Engineer: What surface of the target does the binder cover?

Analyst: A largely hydrophobic, mostly helical patch on a bacterial PIN domain-containing protein, bordered by loops carrying charged side chains. All structures and binding effects discussed here are computed, and none is measured.

Engineer: The target sequence is MKLLLDTHVLLWWHNEPSRLSESAHEAISNFDNEIFLSVVNGWEVQIKAQLGKLTLSKPLSVILEQEQATNDFRLLPVTMAHVLALDLFPLHHRDPFDRLLVAQVHQEEMTLVTHDPKLSAYAVPLLW

The starting binder, 65 residues long, is MKFTREELALFHRVLVDDYKLAKRNQEGPNIYFDSPQEIEDQLKYLSETLPVFEEMMRKQAEAEQ

In silico complex, binder last:
Amino acid sequence: MKLLLDTHVLLWWHNEPSRLSESAHEAISNFDNEIFLSVVNGWEVQIKAQLGKLTLSKPLSVILEQEQATNDFRLLPVTMAHVLALDLFPLHHRDPFDRLLVAQVHQEEMTLVTHDPKLSAYAVPLLW
Amino acid sequence: MKFTREELALFHRVLVDDYKLAKRNQEGPNIYFDSPQEIEDQLKYLSETLPVFEEMMRKQAEAEQ
Repeated sequence: MKLLLDTHVLLWWHNEPSRLSESAHEAISNFDNEIFLSVVNGWEVQIKAQLGKLTLSKPLSVILEQEQATNDFRLLPVTMAHVLALDLFPLHHRDPFDRLLVAQVHQEEMTLVTHDPKLSAYAVPLLW
Repeated sequence: MKFTREELALFHRVLVDDYKLAKRNQEGPNIYFDSPQEIEDQLKYLSETLPVFEEMMRKQAEAEQ
């Protein structure tokens, strides 16, 4: 499976794996799965940290470098195809970071690993 | 994590379009929001987010010059 992690799942995996569900931890640990992190996660983290809404114990770049080296986590860029796929998810009153992440999951035929119940409103594969 | 100018520009359009939609639904008929409070919350969120994101765009443009 191709798994895209939301921001909280990445941070829990790296720092507090006991906070992951059994299913999420098992899926991320499985060698047969490809694990992706979006550039969108990076933007969300940087903005929320600047606004005082998120605290990191170390830079996100360090976390990503360690997970790429140890677990082969891969970076997913944002493309025009992802932006155009937003037309399939017309909930414009929702968090734009979540909406683009969902559009990426759809376009790339991935499963989103998330604990956020609000994302169940989108018609994309979720795992928790 | 490295970002390109193109990636930032693509998402900036999304943020601006969401802001414009919320303003239109505040100032005219509310088509897309569950309540006036949801519109206000969205506008507040985007008004806080856009300046920070635009500064990221400016810094990236300078780094790629």

How do they meet?

Analyst: The binder's first helix lies across target W43, V78, M80 and P96, and its second covers target I47, L51 and F97. Each candidate modifies the baseline, meaning the best design so far, and is compared with it.

Engineer: Take E7->Q/Y32->H. Binder E7 rests against target V39, W43, P77 and V78 and hydrogen-bonds to the V78 backbone, while Y32 has no stable partner. Would the binder bind better or worse?

Analyst: Neither, predicted binding is similar, so the baseline stays. Q7 keeps only W43, and H32 grazes target L91. The contacts don't explain why those losses cost so little.

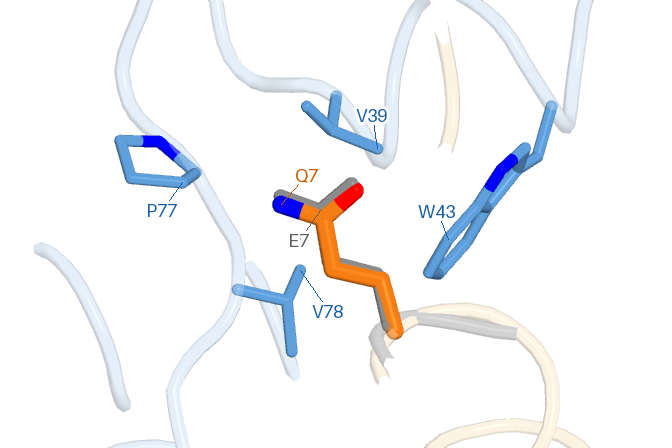
E7->Q near target V39, W43, P77 and V78, with the old side chain gray, the new one orange and target residues blue. Here and below, any dashes link polar atoms that lie close in one sampled model; the text counts only contacts that most of the models share.

Engineer: Binder D18 forms a salt bridge with target R99. Would you expect D18->Y to destabilise the complex?

Analyst: Yes, the complex is likely greatly destabilised. No reliable binding arrangement emerges. Tyrosine is bulky and neutral, so it presumably cannot replace a small carboxylate paired with arginine.

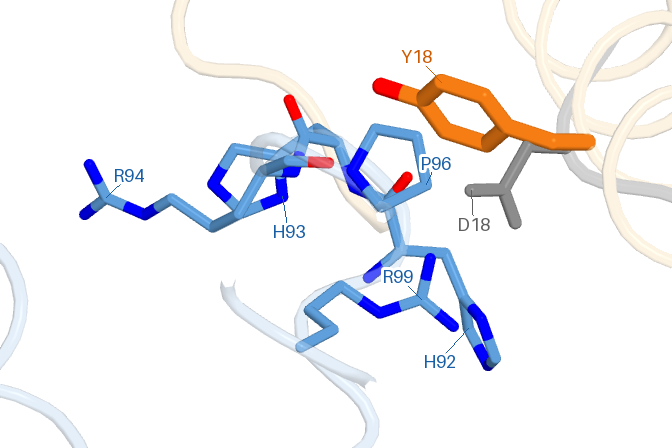
D18->Y overlaid on the baseline's pose, near target H92, P96 and R99.

Engineer: Binder L8 lies against target W43, and L21 has no regular contact. Does L8->N/L21->F undermine what the baseline does well?

Analyst: No, it is predicted to build on it, and becomes the baseline. N8 hydrogen-bonds to W43, and F21 reaches target L91, though some packing on target P96 and F97 disappears. Tryptophan's ring NH can donate to an asparagine oxygen, which may help, but this candidate cannot separate the substitutions.

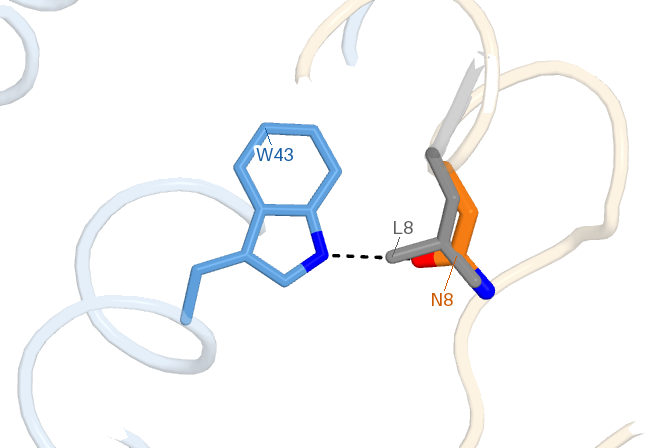
L8->N beside target W43.

Engineer: Is binding enhanced by D18->I/F33->T? Binder D18 pairs with target R99, and F33 leans on target R94.

Analyst: No, predicted binding is greatly diminished. I18 touches target P96 but cannot form the salt bridge, and T33 leaves R94. Either loss could contribute.

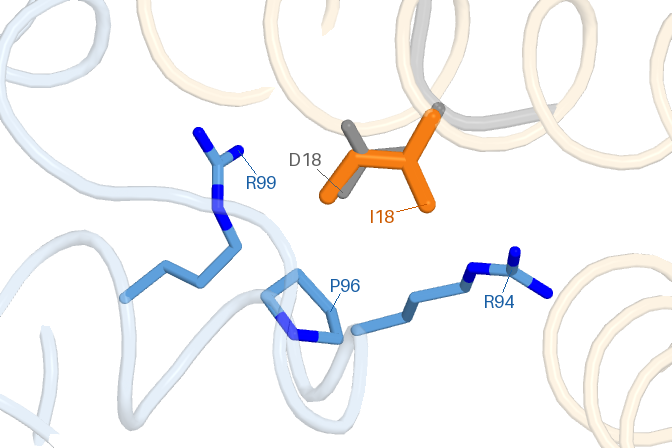
D18->I near target R94, P96 and R99.

Engineer: Would the binder do better or worse with E7->W, replacing the glutamate that sits among target V39, W43, P77 and V78?

Analyst: Far worse, the prediction says. W7 retains V39 and V78, including the backbone hydrogen bond, but loses W43 and P77, and the binder sits differently. The large ring probably doesn't fit the original arrangement.

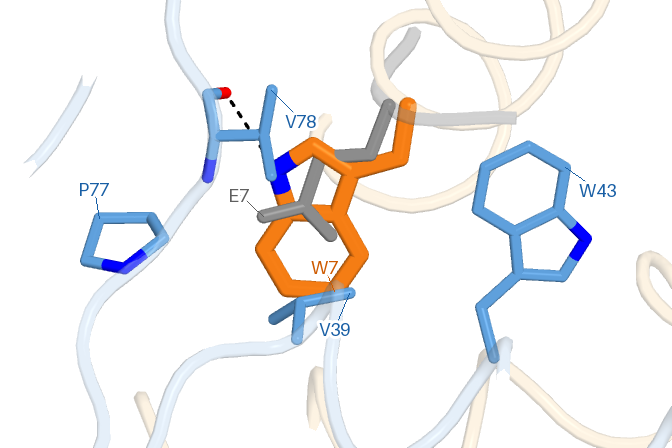
E7->W with target V39, W43, P77 and V78.

Engineer: Would you expect N8->V to destabilise the complex, given binder N8's hydrogen bond to target W43?

Analyst: Yes, it is likely destabilised. V8 only brushes W43, and binder M1 and F3 lose some contacts, although the earlier packing on target P96 and F97 returns. This suggests asparagine itself contributes, perhaps through a hydrogen bond that neither valine's nor leucine's side chain can make.

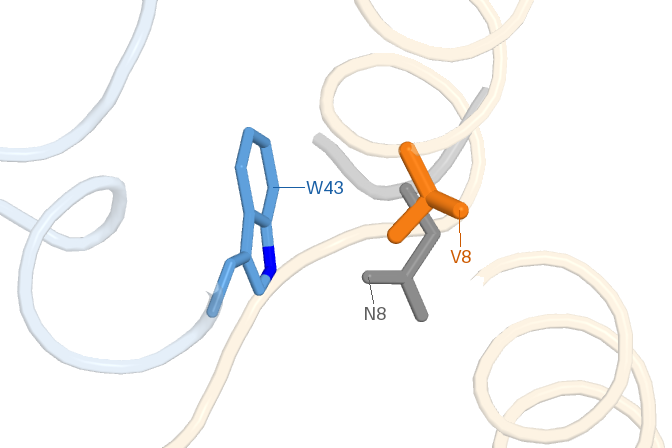
N8->V beside target W43.

Engineer: Does E7->Y/F53->W undermine the baseline? Binder E7 holds the backbone of target V78, and F53 covers target W43 and I47.

Analyst: Yes, severely, in the prediction. Y7 abandons the glutamate's partners for target M80, while W53 keeps the old contacts and adds target F97. A ring at position 7 is again a plausible culprit, though W53 may share the blame.

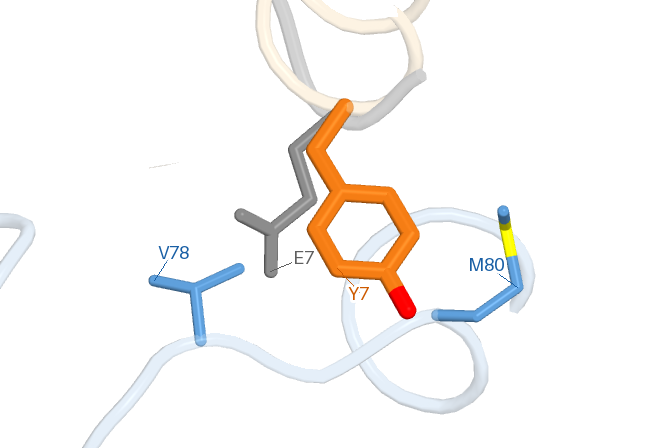
E7->Y near target V78 and M80, with the old binder overlaid on the new pose.

Engineer: Is binding enhanced by E7->D/R13->Q? Binder E7 spans target V39, W43, P77 and V78, while R13 skims target M80.

Analyst: No, it is expected to fall sharply. D7 keeps only W43, and Q13 has no lasting contact. Charge alone seems insufficient at position 7. Glutamine lost the same contacts with little cost, so its glutamate-like length may matter, but the accompanying substitutions leave that uncertain.

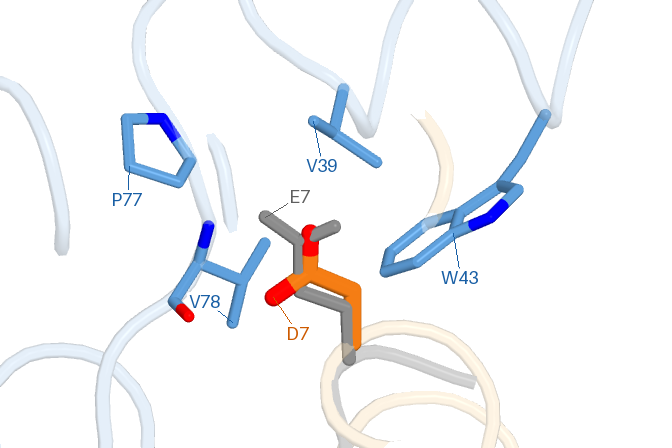
E7->D with target V39, W43, P77 and V78.

Engineer: Binder D18 and E48 form salt bridges with target R99 and K53, respectively. Better or worse after D18->F/E48->N?

Analyst: Much worse, apparently, with no dependable placement predicted. Both charges are gone. The earlier tyrosine result suggests that a ring at position 18 could be enough to explain it.

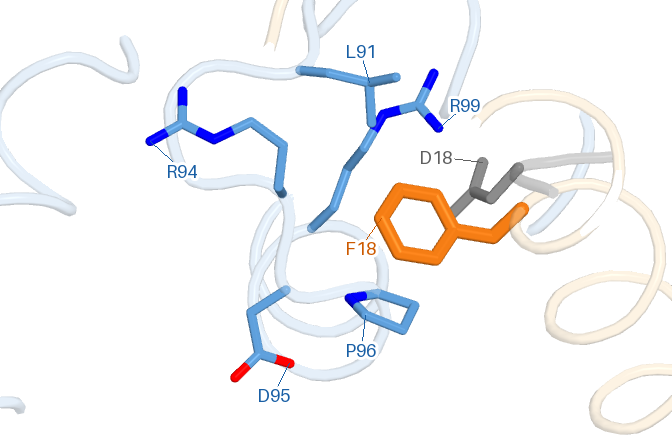
D18->F near target R94, D95, P96 and R99.

Engineer: Binder F11 nestles among target W43, F97 and L100. Would you expect F11->K to destabilise the complex?

Analyst: Yes, most likely by a large margin, and the binder's position becomes uncertain. Lysine removes the aromatic surface and would put a charge among hydrophobic side chains, where shedding its water is costly.

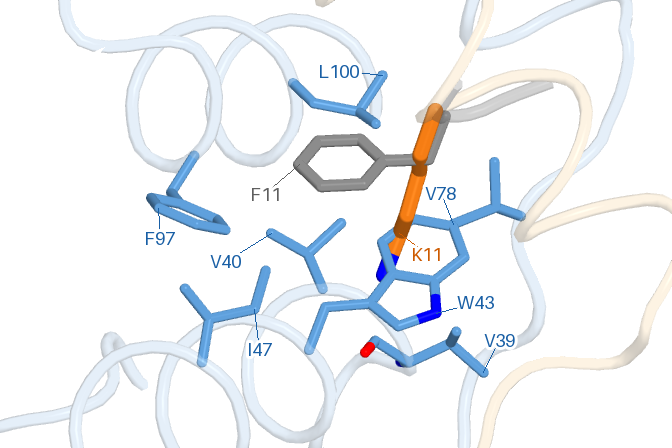
F11->K overlaid on the baseline's pose, near target W43, F97 and L100.

Engineer: Does T49->I undermine the baseline, where binder T49 touches target I47?

Analyst: No, it improves predicted binding and is carried forward. I49 contacts both I47 and target F97, and binder L46 replaces Y45 against target P96. Isoleucine keeps threonine's branched shape but is larger and has no hydroxyl, which probably suits this oily patch.

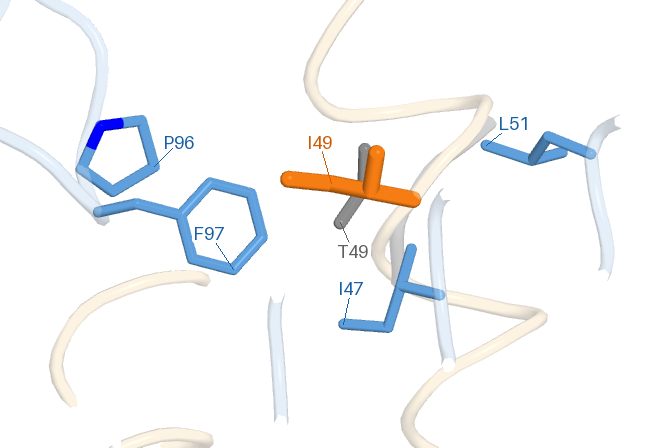
T49->I among target I47, L51, P96 and F97.

Engineer: Is binding enhanced by D18->A/I49->A? Binder D18 now hydrogen-bonds to target H92 as well as pairing with R99, and I49 fits against target I47 and F97.

Analyst: No, computed binding drops steeply. A18 holds nothing consistently, A49 only just reaches target I47 and L51, and binder Y45 loses its hydrogen bond to target D95. Polar anchoring and hydrophobic packing diminish together, so their shares are unknown.

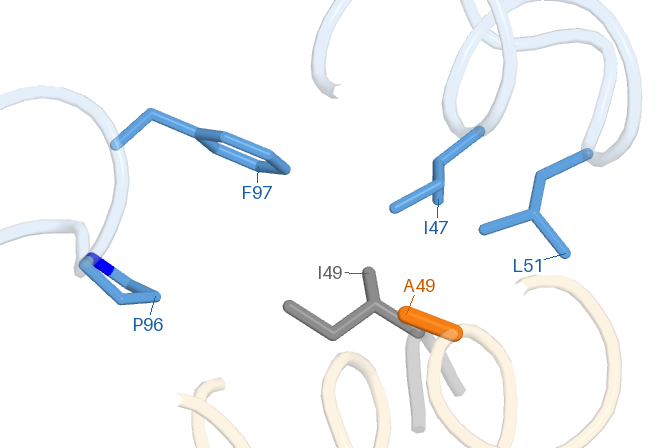
I49->A among target I47, L51, P96 and F97.

Engineer: Would E48->V/I49->D bind better or worse? Binder E48 pairs with target K53, and I49 lies on target I47 and F97.

Analyst: Far worse by prediction, with no trustworthy pose. Aspartate would press a charge against hydrophobic residues, which seems the likelier problem, although the salt bridge goes too.

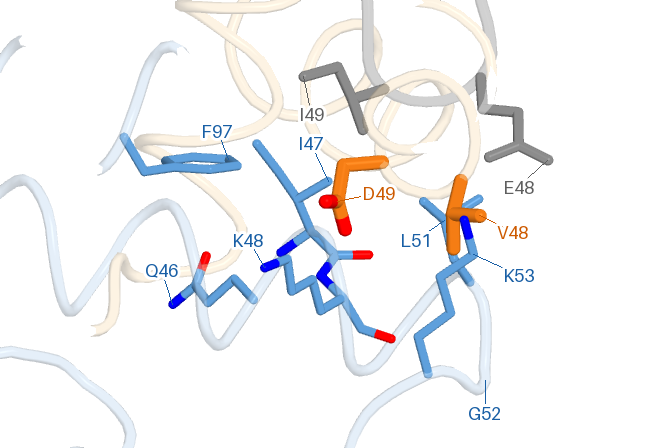
E48->V/I49->D overlaid on the baseline's pose, near target I47, L51, K53 and F97.

Engineer: Would you expect F11->G to destabilise the complex? It removes the binder ring lying against target W43, F97 and L100.

Analyst: Yes, the expected destabilisation is large, and no convincing arrangement appears. Glycine would leave a cavity and can loosen a helix. Taken with lysine, it suggests that this site needs hydrophobic bulk.

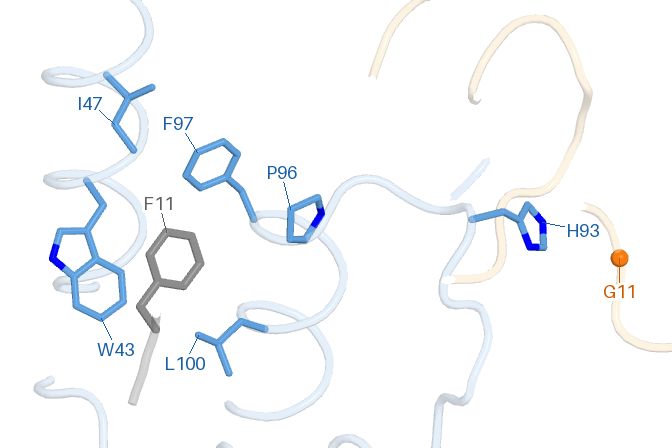
F11->G overlaid on the baseline's pose, near target W43, F97 and L100.

Engineer: Binder P51 has no persistent target contact, and F53 rests on target W43 and I47. Does P51->A/F53->L undermine the baseline?

Analyst: No, the prediction improves, making this the baseline. Yet neither new residue steadily touches the target, and some contacts elsewhere vanish, so the contacts don't explain the gain. Replacing proline may steady the second helix, but neither substitution is tested alone.

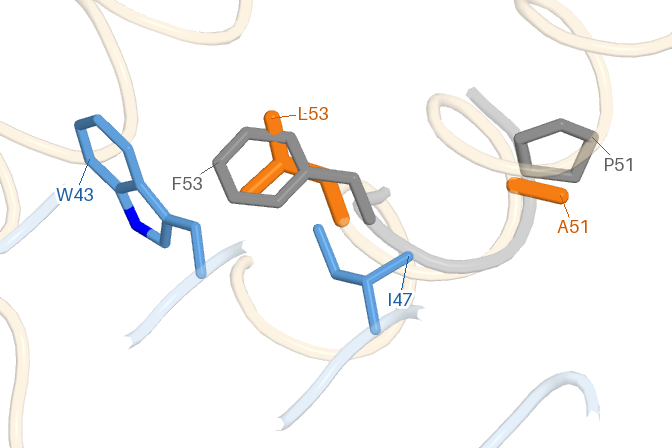
P51->A/F53->L with target W43 and I47.

Engineer: Is binding enhanced by R13->K? Binder R13 is at the fringe of target M80 and L84.

Analyst: No, predicted binding is essentially unaltered, and R13 stays. K13 keeps the positive charge and makes no regular contact, so those glancing interactions probably contribute little.

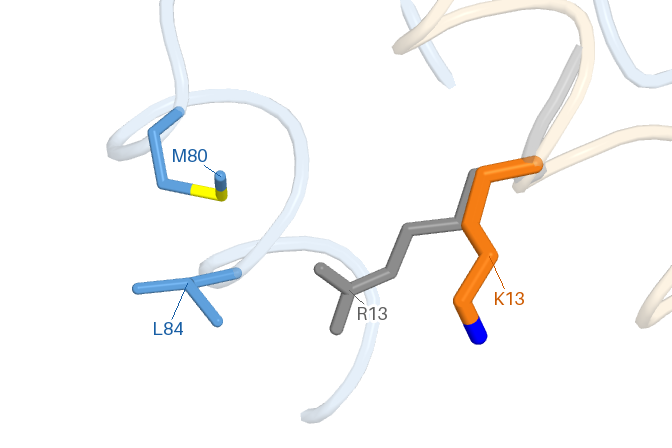
R13->K near target M80 and L84.

Engineer: Binder L15 sits against target P96. Better or worse with L15->F?

Analyst: Worse, according to the prediction. F15 keeps P96 and adds target F97, but binder E7 loses its hydrogen bond to the target V78 backbone. The larger ring may nudge the first helix, so added contact need not mean a better fit.

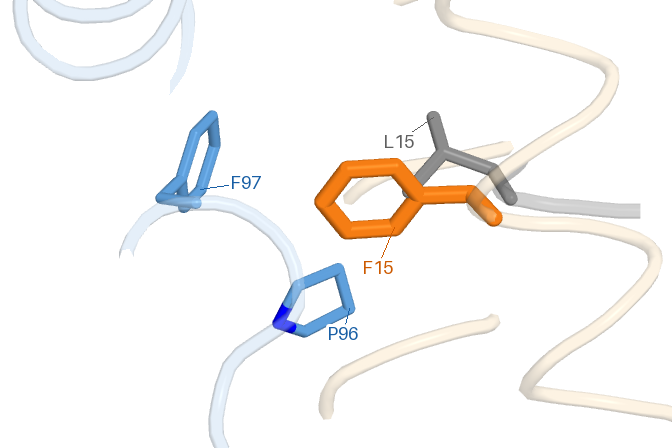
L15->F beside target P96 and F97.

Engineer: Would you expect E48->S to destabilise the complex? Binder E48 touches target L51 and forms the salt bridge with K53.

Analyst: No, stability likely stays about the same, and the baseline stands. S48 keeps L51 without the salt bridge. That pairing appears dispensable, which points toward D18->F and I49->D as the main trouble in the earlier candidates that changed E48.

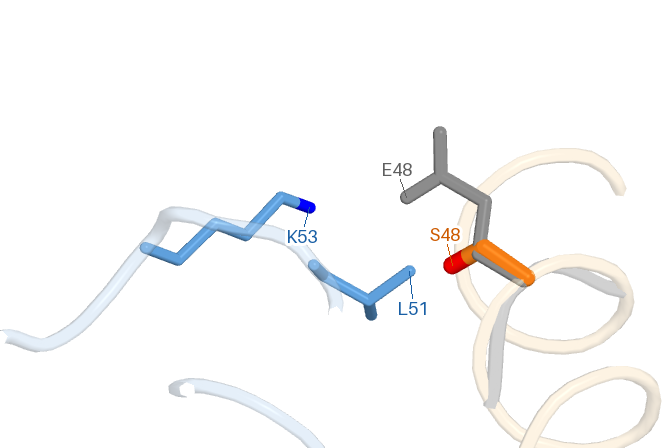
E48->S near target L51 and K53.

Engineer: Does I31->T undermine the baseline? Binder I31 is a loop residue with no sustained target contact.

Analyst: No, it keeps pace in the prediction, and isn't adopted. T31 also stays clear of the target, so the added polarity probably matters little.

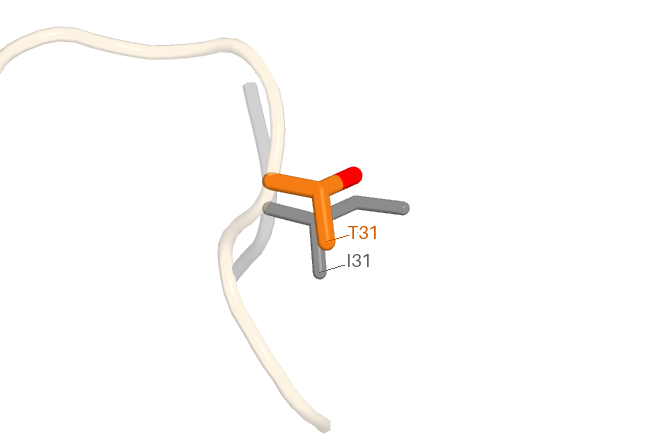
I31->T, with no target residue close enough to draw.

Engineer: Which design is best overall?

Analyst: The one carrying L8->N/L21->F/T49->I/P51->A/F53->L. It has a confidently modelled interface and is predicted to bind far better than the start.

Its sequence is MKFTREENALFHRVLVDDYKFAKRNQEGPNIYFDSPQEIEDQLKYLSEILAVLEEMMRKQAEAEQ

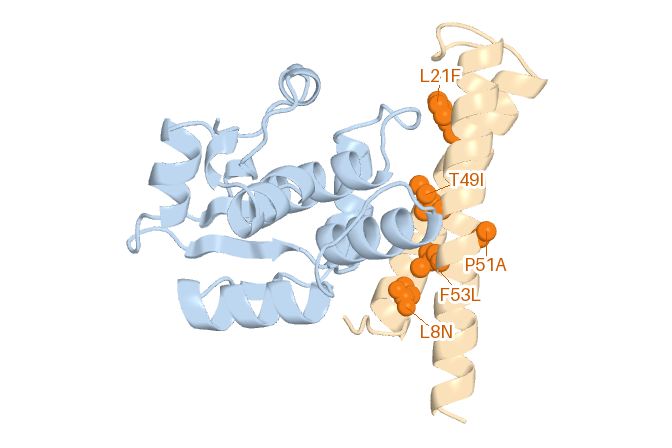
The final complex, with the target pale blue, the binder pale orange and side chains that differ from the start shown as orange spheres.

Engineer: So what does this target want from a binder?

Analyst: The predictions favor hydrophobic packing framed by specific polar contacts. They favor binder F11 against target W43, F97 and L100, I49 against target I47 and F97, and leucine over phenylalanine at position 15, beside target P96. The preferred polar residues are binder D18 facing target R99 and H92, N8 hydrogen-bonding to target W43, and glutamate, or possibly glutamine, at position 7 near target V78. F21 and the A51/L53 pair belong to favored candidates, though their individual roles are unresolved.

Binder positions 13, 31 and 48 tolerate the single substitutions tried. The predictions argue against losing the aspartate at 18, placing rings or a shorter acid at 7, and putting charged or tiny side chains at 11 or 49, with the evidence firmest where a substitution appears alone.